Ranking substitutions in a minibinder against a MerR family regulator

A phenylalanine lay among the valine, cysteine and leucine side chains of the target site, the aromatic member of a nonpolar patch bordered by charged residues. The target was a MerR family transcriptional regulator from Eubacteriales, and the binder was a helical miniprotein of 94 residues. All structures and binding effects described here were inferred by computation, and none was measured.

Target sequence: MLYTVGEMAKVLGIPASTLRYYDKEGLLPFVERSSGGIRMFTDKDYEWLKVIECLKRSGLSIKDIKTFISERLALSKPKILVKHQIHDHRMAERL

Starting binder: PPTPAQRRVGRRLAGVRRALKRILADNDASDAQVRFVENIVADAEMLTRTGRFRKIPAVLQNFEAHLQERGISPASIAEFRRATRPLFREIRAQ

In silico complex, binder last:
Amino acid sequence: MLYTVGEMAKVLGIPASTLRYYDKEGLLPFVERSSGGIRMFTDKDYEWLKVIECLKRSGLSIKDIKTFISERLALSKPKILVKHQIHDHRMAERL
Amino acid sequence: PPTPAQRRVGRRLAGVRRALKRILADNDASDAQVRFVENIVADAEMLTRTGRFRKIPAVLQNFEAHLQERGISPASIAEFRRATRPLFREIRAQ
């Protein structure tokens, strides 16, 4: 399922400006752009945003959240992993 | 290298991770729920490795509220609280 920034903001109950800000800060590593340059959100982005919102409500700064994201991406995006395209499944299996 | 405090907090957090595995199994958690839990635990582990213990209770308490909103059984919420109590006690001692 694909969402515009406005649609994703409505689903999450947060301002679209907040989502644009998160994207500018590098908190949304999976968001892609259409050929027309429009941000396209997926169900993967929705799941990710739920995590980000939980951490933000817990009082973590944007800097703390960026540190968390950097560590998660380093674990999930090795050079070999780019060839296999199985990022979502691997995150779930790390427990 | 981890400090003694980081090792003690890490051991308590491992207990919370074990309890969450049981809770997920007992509640027939979806793949999406498992991924959410894994990310929250990974953040708590990062906070432990970086010595930022003070934020862990808020992360896990907000996470508990999320579980309650999703209808996780009262017995499982009680199990989660029992697992976090030693962790929170350890953090207060630091």

In the starting model, the binder's second helix ran across that phenylalanine, Phe68, and the target's Val51, Cys54 and Leu55, while its third helix met target Ser58 and Leu60. Each variant carried one substitution in the binder and was compared with the baseline, meaning the best design up to that point.

1. Carrying arginine 49 to lysine, the binder was predicted to bind far worse than the baseline. Arg49, on the second helix, had formed a salt bridge with target Glu71, whereas the lysine variant had no reliable bound arrangement. Since lysine kept the positive charge, the longer reach or forked hydrogen-bonding tip of arginine may have been what mattered. Arginine stayed.

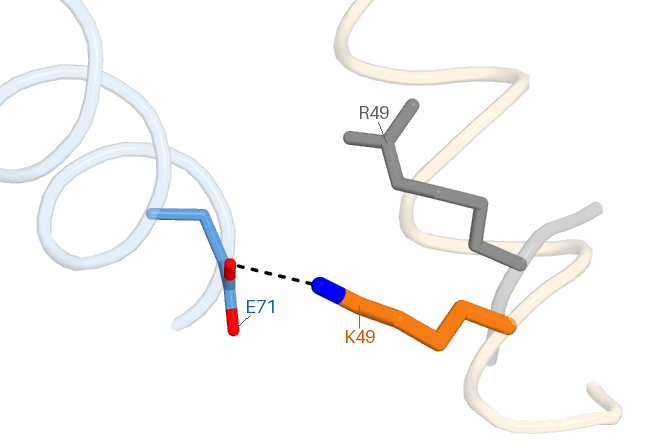
Arginine 49 to lysine beside target Glu71, with the old side chain in gray, the new one in orange and the target residue in blue. In every panel, a dashed line is a polar contact in that particular model; the text follows the consensus of the predictions, so the two can differ.

2. The phenylalanine 36 to proline variant's affinity was estimated to be far below the baseline's. Phe36 had rested against target Lys50 and Val51, and with proline the binder could not be placed with any certainty. Proline offers less nonpolar surface and lacks the backbone hydrogen that a helix uses for bonding, so it probably harmed both the packing and the second helix itself. It was rejected.

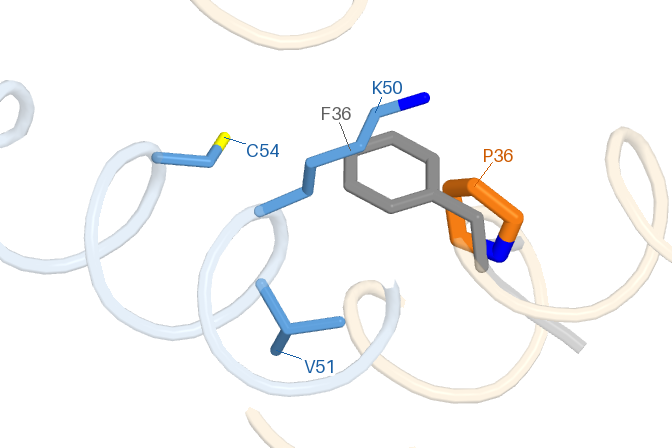
Phenylalanine 36 to proline, with the variant laid onto the earlier pose near target Lys50, Val51 and Cys54.

3. What glutamate 38 to tyrosine produced was much weaker predicted binding. Glu38, on the second helix, had only grazed target Arg72, yet the variant gave no dependable complex. So marginal a contact did not explain so large a loss. The baseline was unchanged.

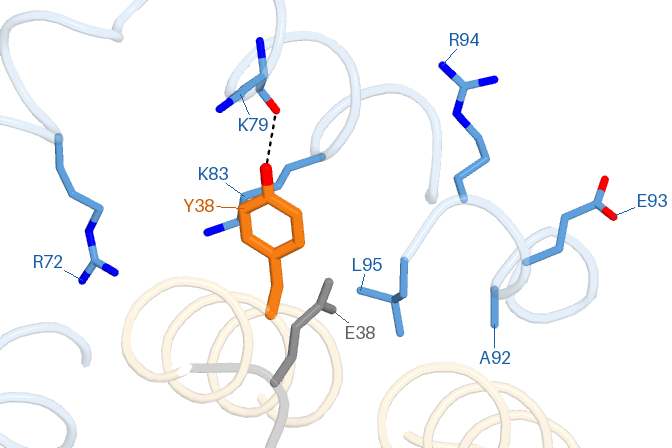
Glutamate 38 to tyrosine, with target residues including Arg72, Lys79, Lys83 and Arg94.

4. With asparagine 39 to glutamine swapped in, the design ended up a far weaker binder in the model. From the second helix, Asn39 had packed against target Val51 and Phe68 while hydrogen bonding to Arg72. No convincing pose emerged with glutamine, which carries the same amide one carbon farther out. The fit apparently depended on length, and asparagine was retained.

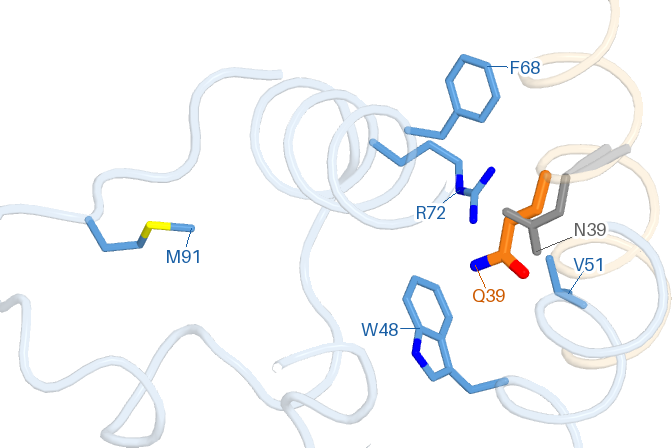
Asparagine 39 to glutamine among target Trp48, Val51, Phe68, Arg72 and Met91.

5. Carrying phenylalanine 63 to leucine, the binder was predicted to bind better than the baseline. Phe63, on the third helix, had just brushed target Cys54. Leucine made no lasting contact with the target, and the binder shifted its position. A smaller nonpolar side chain may have let the helices settle more comfortably, although the direct contacts did not account for the gain. This variant became the baseline.

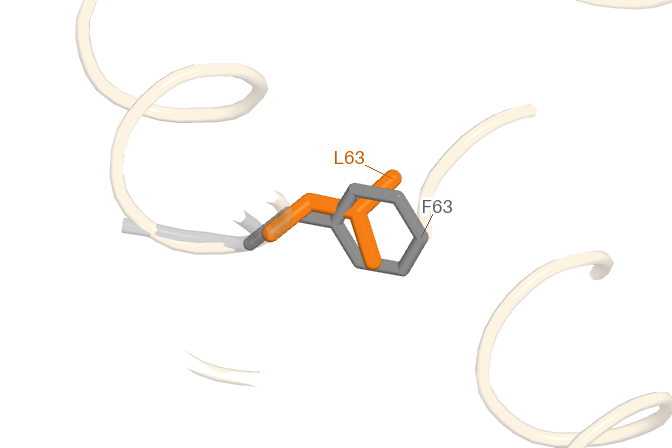
Phenylalanine 63 to leucine, with no target residue near enough to be drawn.

6. The asparagine 62 to glutamate variant's affinity was estimated to be much lower than the baseline's. Asn62, on the third helix, had hydrogen bonded to target Ser58 and to the backbone of target Arg57, and the variant had no well-defined binding mode. An amide can donate hydrogen bonds, whereas a charged carboxylate only accepts them. That difference, along with the extra length, was a plausible cause, and asparagine stayed.

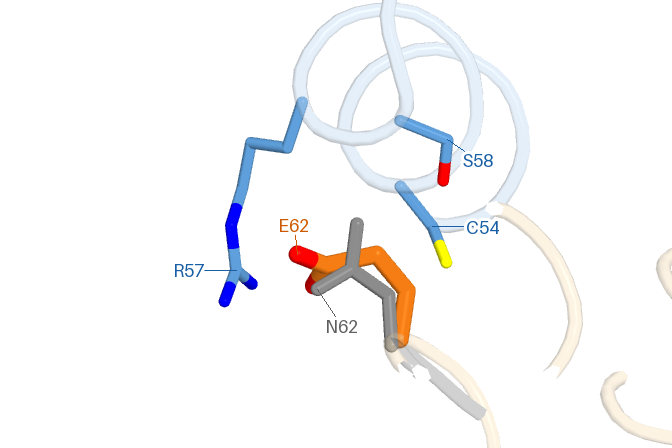
Asparagine 62 to glutamate, with the variant laid onto the earlier pose near target Cys54, Arg57 and Ser58.

7. What arginine 70 to glutamate produced was tighter predicted binding. Arg70, on the third helix, had held a positive charge close to target Lys50. Glutamate formed a salt bridge with that lysine, and the pose shifted. Turning a repulsion into an attraction was the likely benefit, and Glu70 joined Leu63 in the baseline.

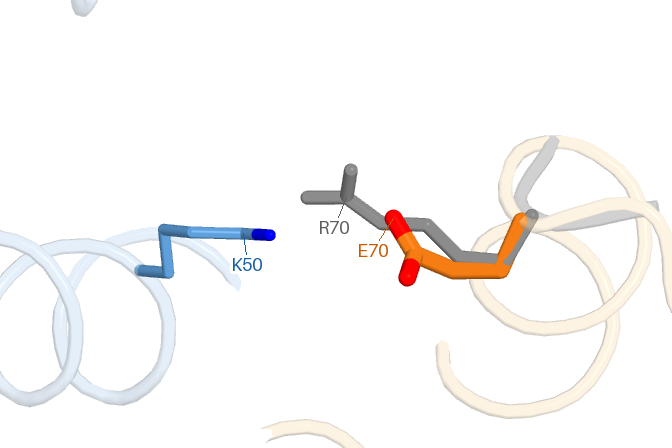
Arginine 70 to glutamate beside target Lys50, with the old binder laid onto the new pose.

8. With lysine 21 to arginine swapped in, the design was expected to bind much like the baseline. The position lay on the first helix, and neither side chain kept in contact with the target. Exchanging one positive residue for another there presumably changed little, and the substitution was not carried forward.

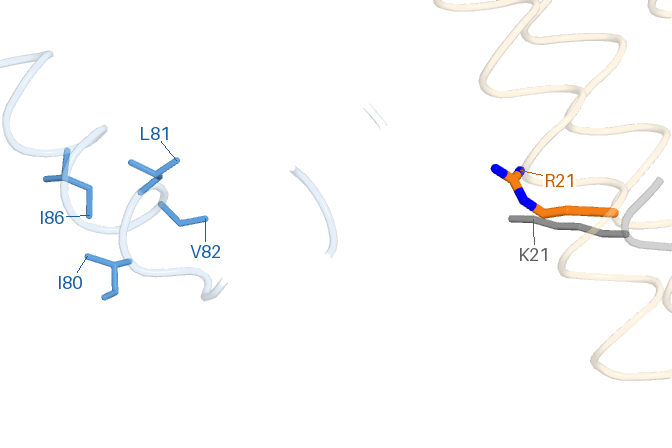
Lysine 21 to arginine, with target Ile80, Leu81, Val82 and Ile86.

9. Carrying valine 37 to isoleucine, the binder was computed to bind about as well as the baseline. Although it followed Phe36 on the second helix, position 37 did not steadily engage the target with either residue. Consecutive side chains point in different directions around a helix, which may explain why the extra carbon was tolerated. Valine remained.

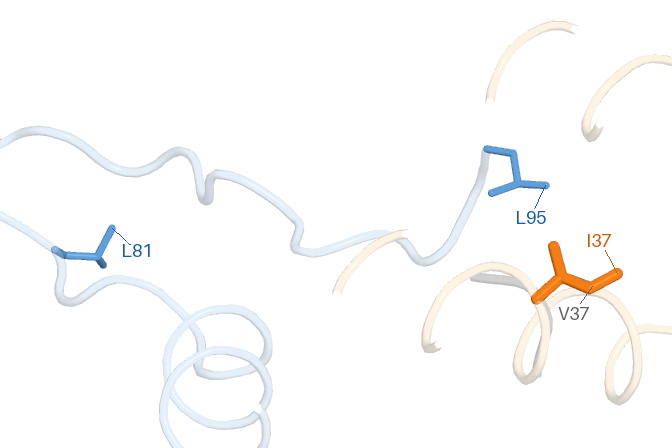
Valine 37 to isoleucine, with target Leu81 and Leu95.

10. The glutamate 38 to phenylalanine variant's affinity was estimated to be far lower than the baseline's. Neither residue held a stable contact with the target. Elsewhere, binder Lys55 gained a hydrogen bond to the backbone of target Gly59, and binder Asn39 lost its packing against target Phe68. These changes did not clearly explain the loss, but both aromatic rings tried here fared badly, suggesting an indirect preference for glutamate's charge or smaller bulk. Glu38 was kept.

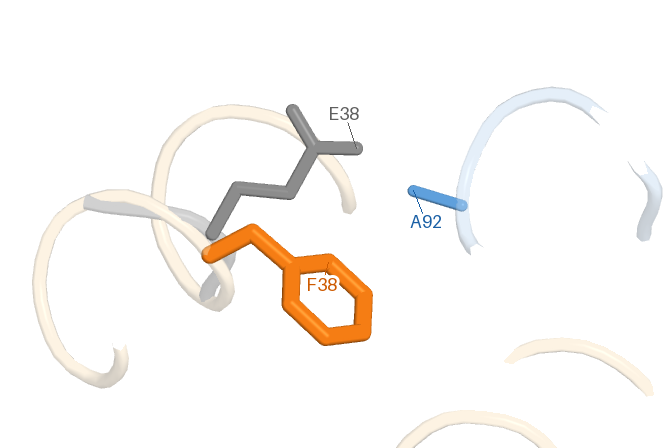
Glutamate 38 to phenylalanine near target Ala92, with the old binder laid onto the new pose.

11. What valine 41 to phenylalanine produced was essentially unaltered predicted binding. This second-helix position had no persistent target contact before or after. Binder Ile40 picked up packing against target Val51, while binder Asn39 lost its contact with target Phe68. The same loss had occurred in variant 10, so it was unlikely to be the whole cause of that result. The baseline stood.

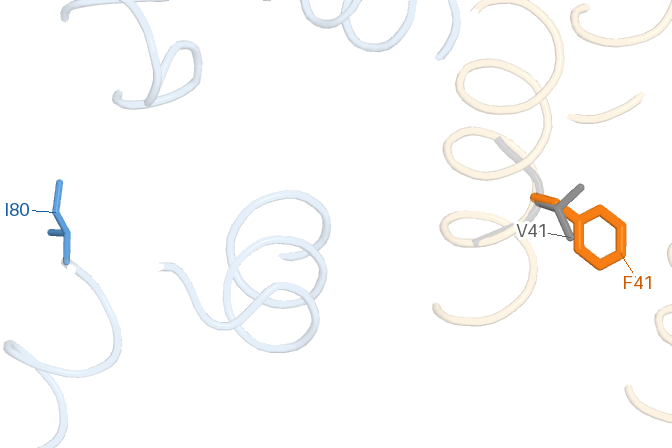
Valine 41 to phenylalanine, with target Ile80.

12. With aspartate 43 to alanine swapped in, the design ended up a stronger binder in the model. Asp43, on the second helix, had pressed against target Leu55 and Phe68, and alanine kept both partners. Binder Leu47 also took over from Lys55 in packing against target Leu60. Burying a carboxylate strips away its water at a cost that nonpolar neighbours cannot repay, so a methyl group probably suited this patch better. Ala43 entered the baseline.

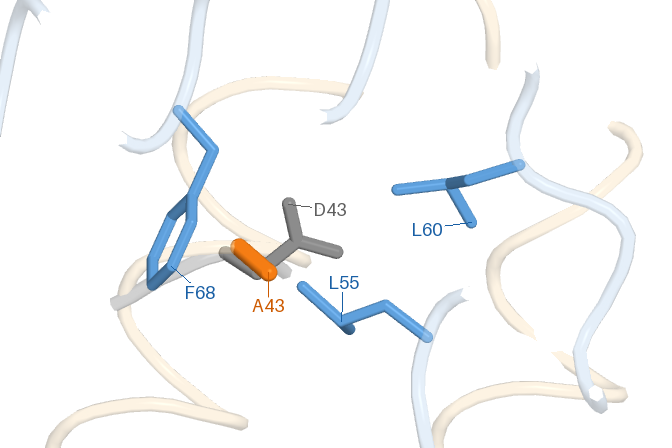
Aspartate 43 to alanine among target Leu55, Leu60 and Phe68.

13. Carrying alanine 32 to tyrosine, the binder was predicted to bind about like the baseline. Ala32, early in the second helix, had scarcely reached target Glu47, whereas tyrosine lay against it. Extra contact between a ring and a charged side chain at the edge of the site apparently added little, and alanine was retained.

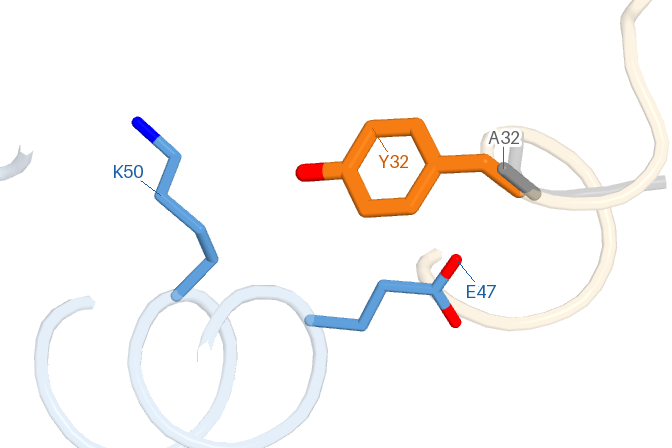
Alanine 32 to tyrosine beside target Glu47 and Lys50.

14. The threonine 50 to glutamine variant's affinity was estimated to be close to the baseline's. Thr50, late in the second helix, had no regular partner on the target, and glutamine only skimmed target Thr67. Binder Ile40 gained packing against target Val51, while binder Leu47 lost its contact with target Leu60. These small changes may have offset one another, and the variant was set aside.

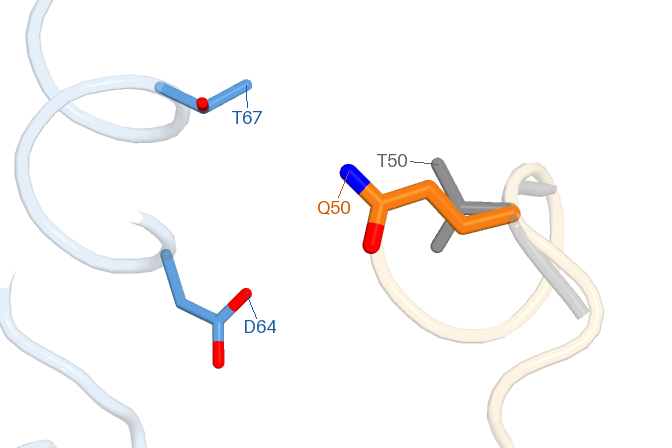
Threonine 50 to glutamine near target Asp64 and Thr67, with the old binder laid onto the new pose.

15. What arginine 35 to histidine produced was little change in computed binding. Arg35, on the second helix, had formed a salt bridge with target Glu47, and histidine packed against that residue instead. Either the bridge contributed little, as is common for ion pairs exposed to water, or the packing compensated. Arginine stayed.

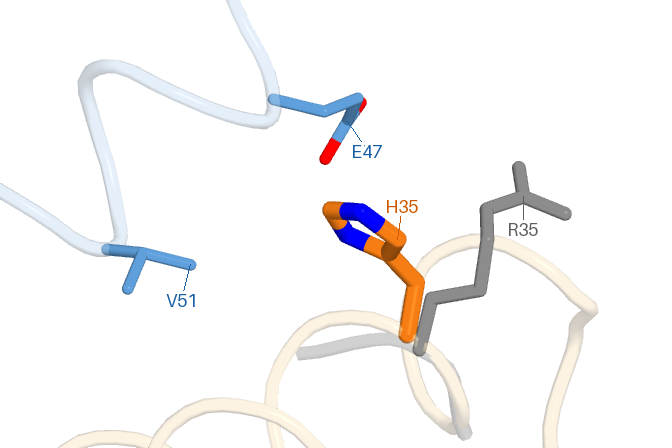
Arginine 35 to histidine beside target Glu47 and Val51.

16. With arginine 52 to lysine swapped in, the design was expected to bind about as well as the baseline. From the loop between the second and third helices, both residues formed a salt bridge with target Asp64. Binder Lys55 also gained a bridge to Asp64 and gave up its packing against target Gly59. Either positive side chain seemed adequate here, unlike at position 49, and the substitution was not adopted.

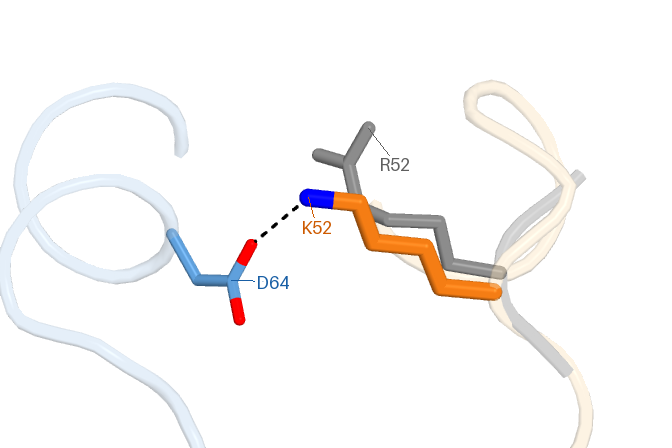
Arginine 52 to lysine beside target Asp64, with the old binder laid onto the new pose.

The best design overall was variant 12, which combined phenylalanine 63 to leucine, arginine 70 to glutamate and aspartate 43 to alanine. It was predicted to bind far better than the starting design, and its modelled interface was well defined.

Final binder: PPTPAQRRVGRRLAGVRRALKRILADNDASDAQVRFVENIVAAAEMLTRTGRFRKIPAVLQNLEAHLQEEGISPASIAEFRRATRPLFREIRAQ

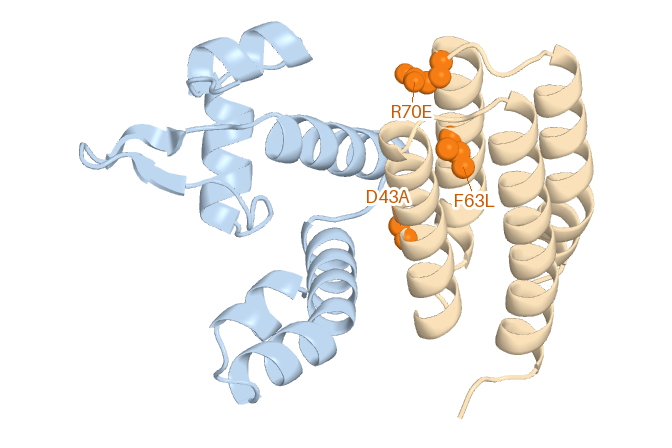
The whole final complex, with the target in pale blue, the binder in pale orange and the side chains that differ from the start as orange spheres.

The predictions favored a binder whose second helix covered the target's nonpolar patch with uncharged side chains. Binder Phe36 lay against target Lys50, Val51 and Cys54, and the small Ala43 against target Leu55 and Phe68. Binder Ile40, Met46 and Leu47 extended this packing, although they were never varied. Short amides were preferred at binder positions 39 and 62, where they hydrogen bonded to target Arg72 and Ser58, respectively, and leucine was preferred to phenylalanine at position 63.

Around the patch, the predictions favored complementary charges: arginine at binder position 49 for target Glu71, and either arginine or lysine at 52 for target Asp64. Glutamate outranked arginine at 70, although its bridge to target Lys50 was not among the final model's main contacts. Binder positions 21, 32, 35, 37, 41 and 50 tolerated the substitutions tried without clear benefit. The choices to avoid, as modelled, were proline at 36, an aromatic ring at 38, glutamine at 39, lysine at 49, glutamate at 62, a carboxylate against the nonpolar patch and a positive charge facing target Lys50.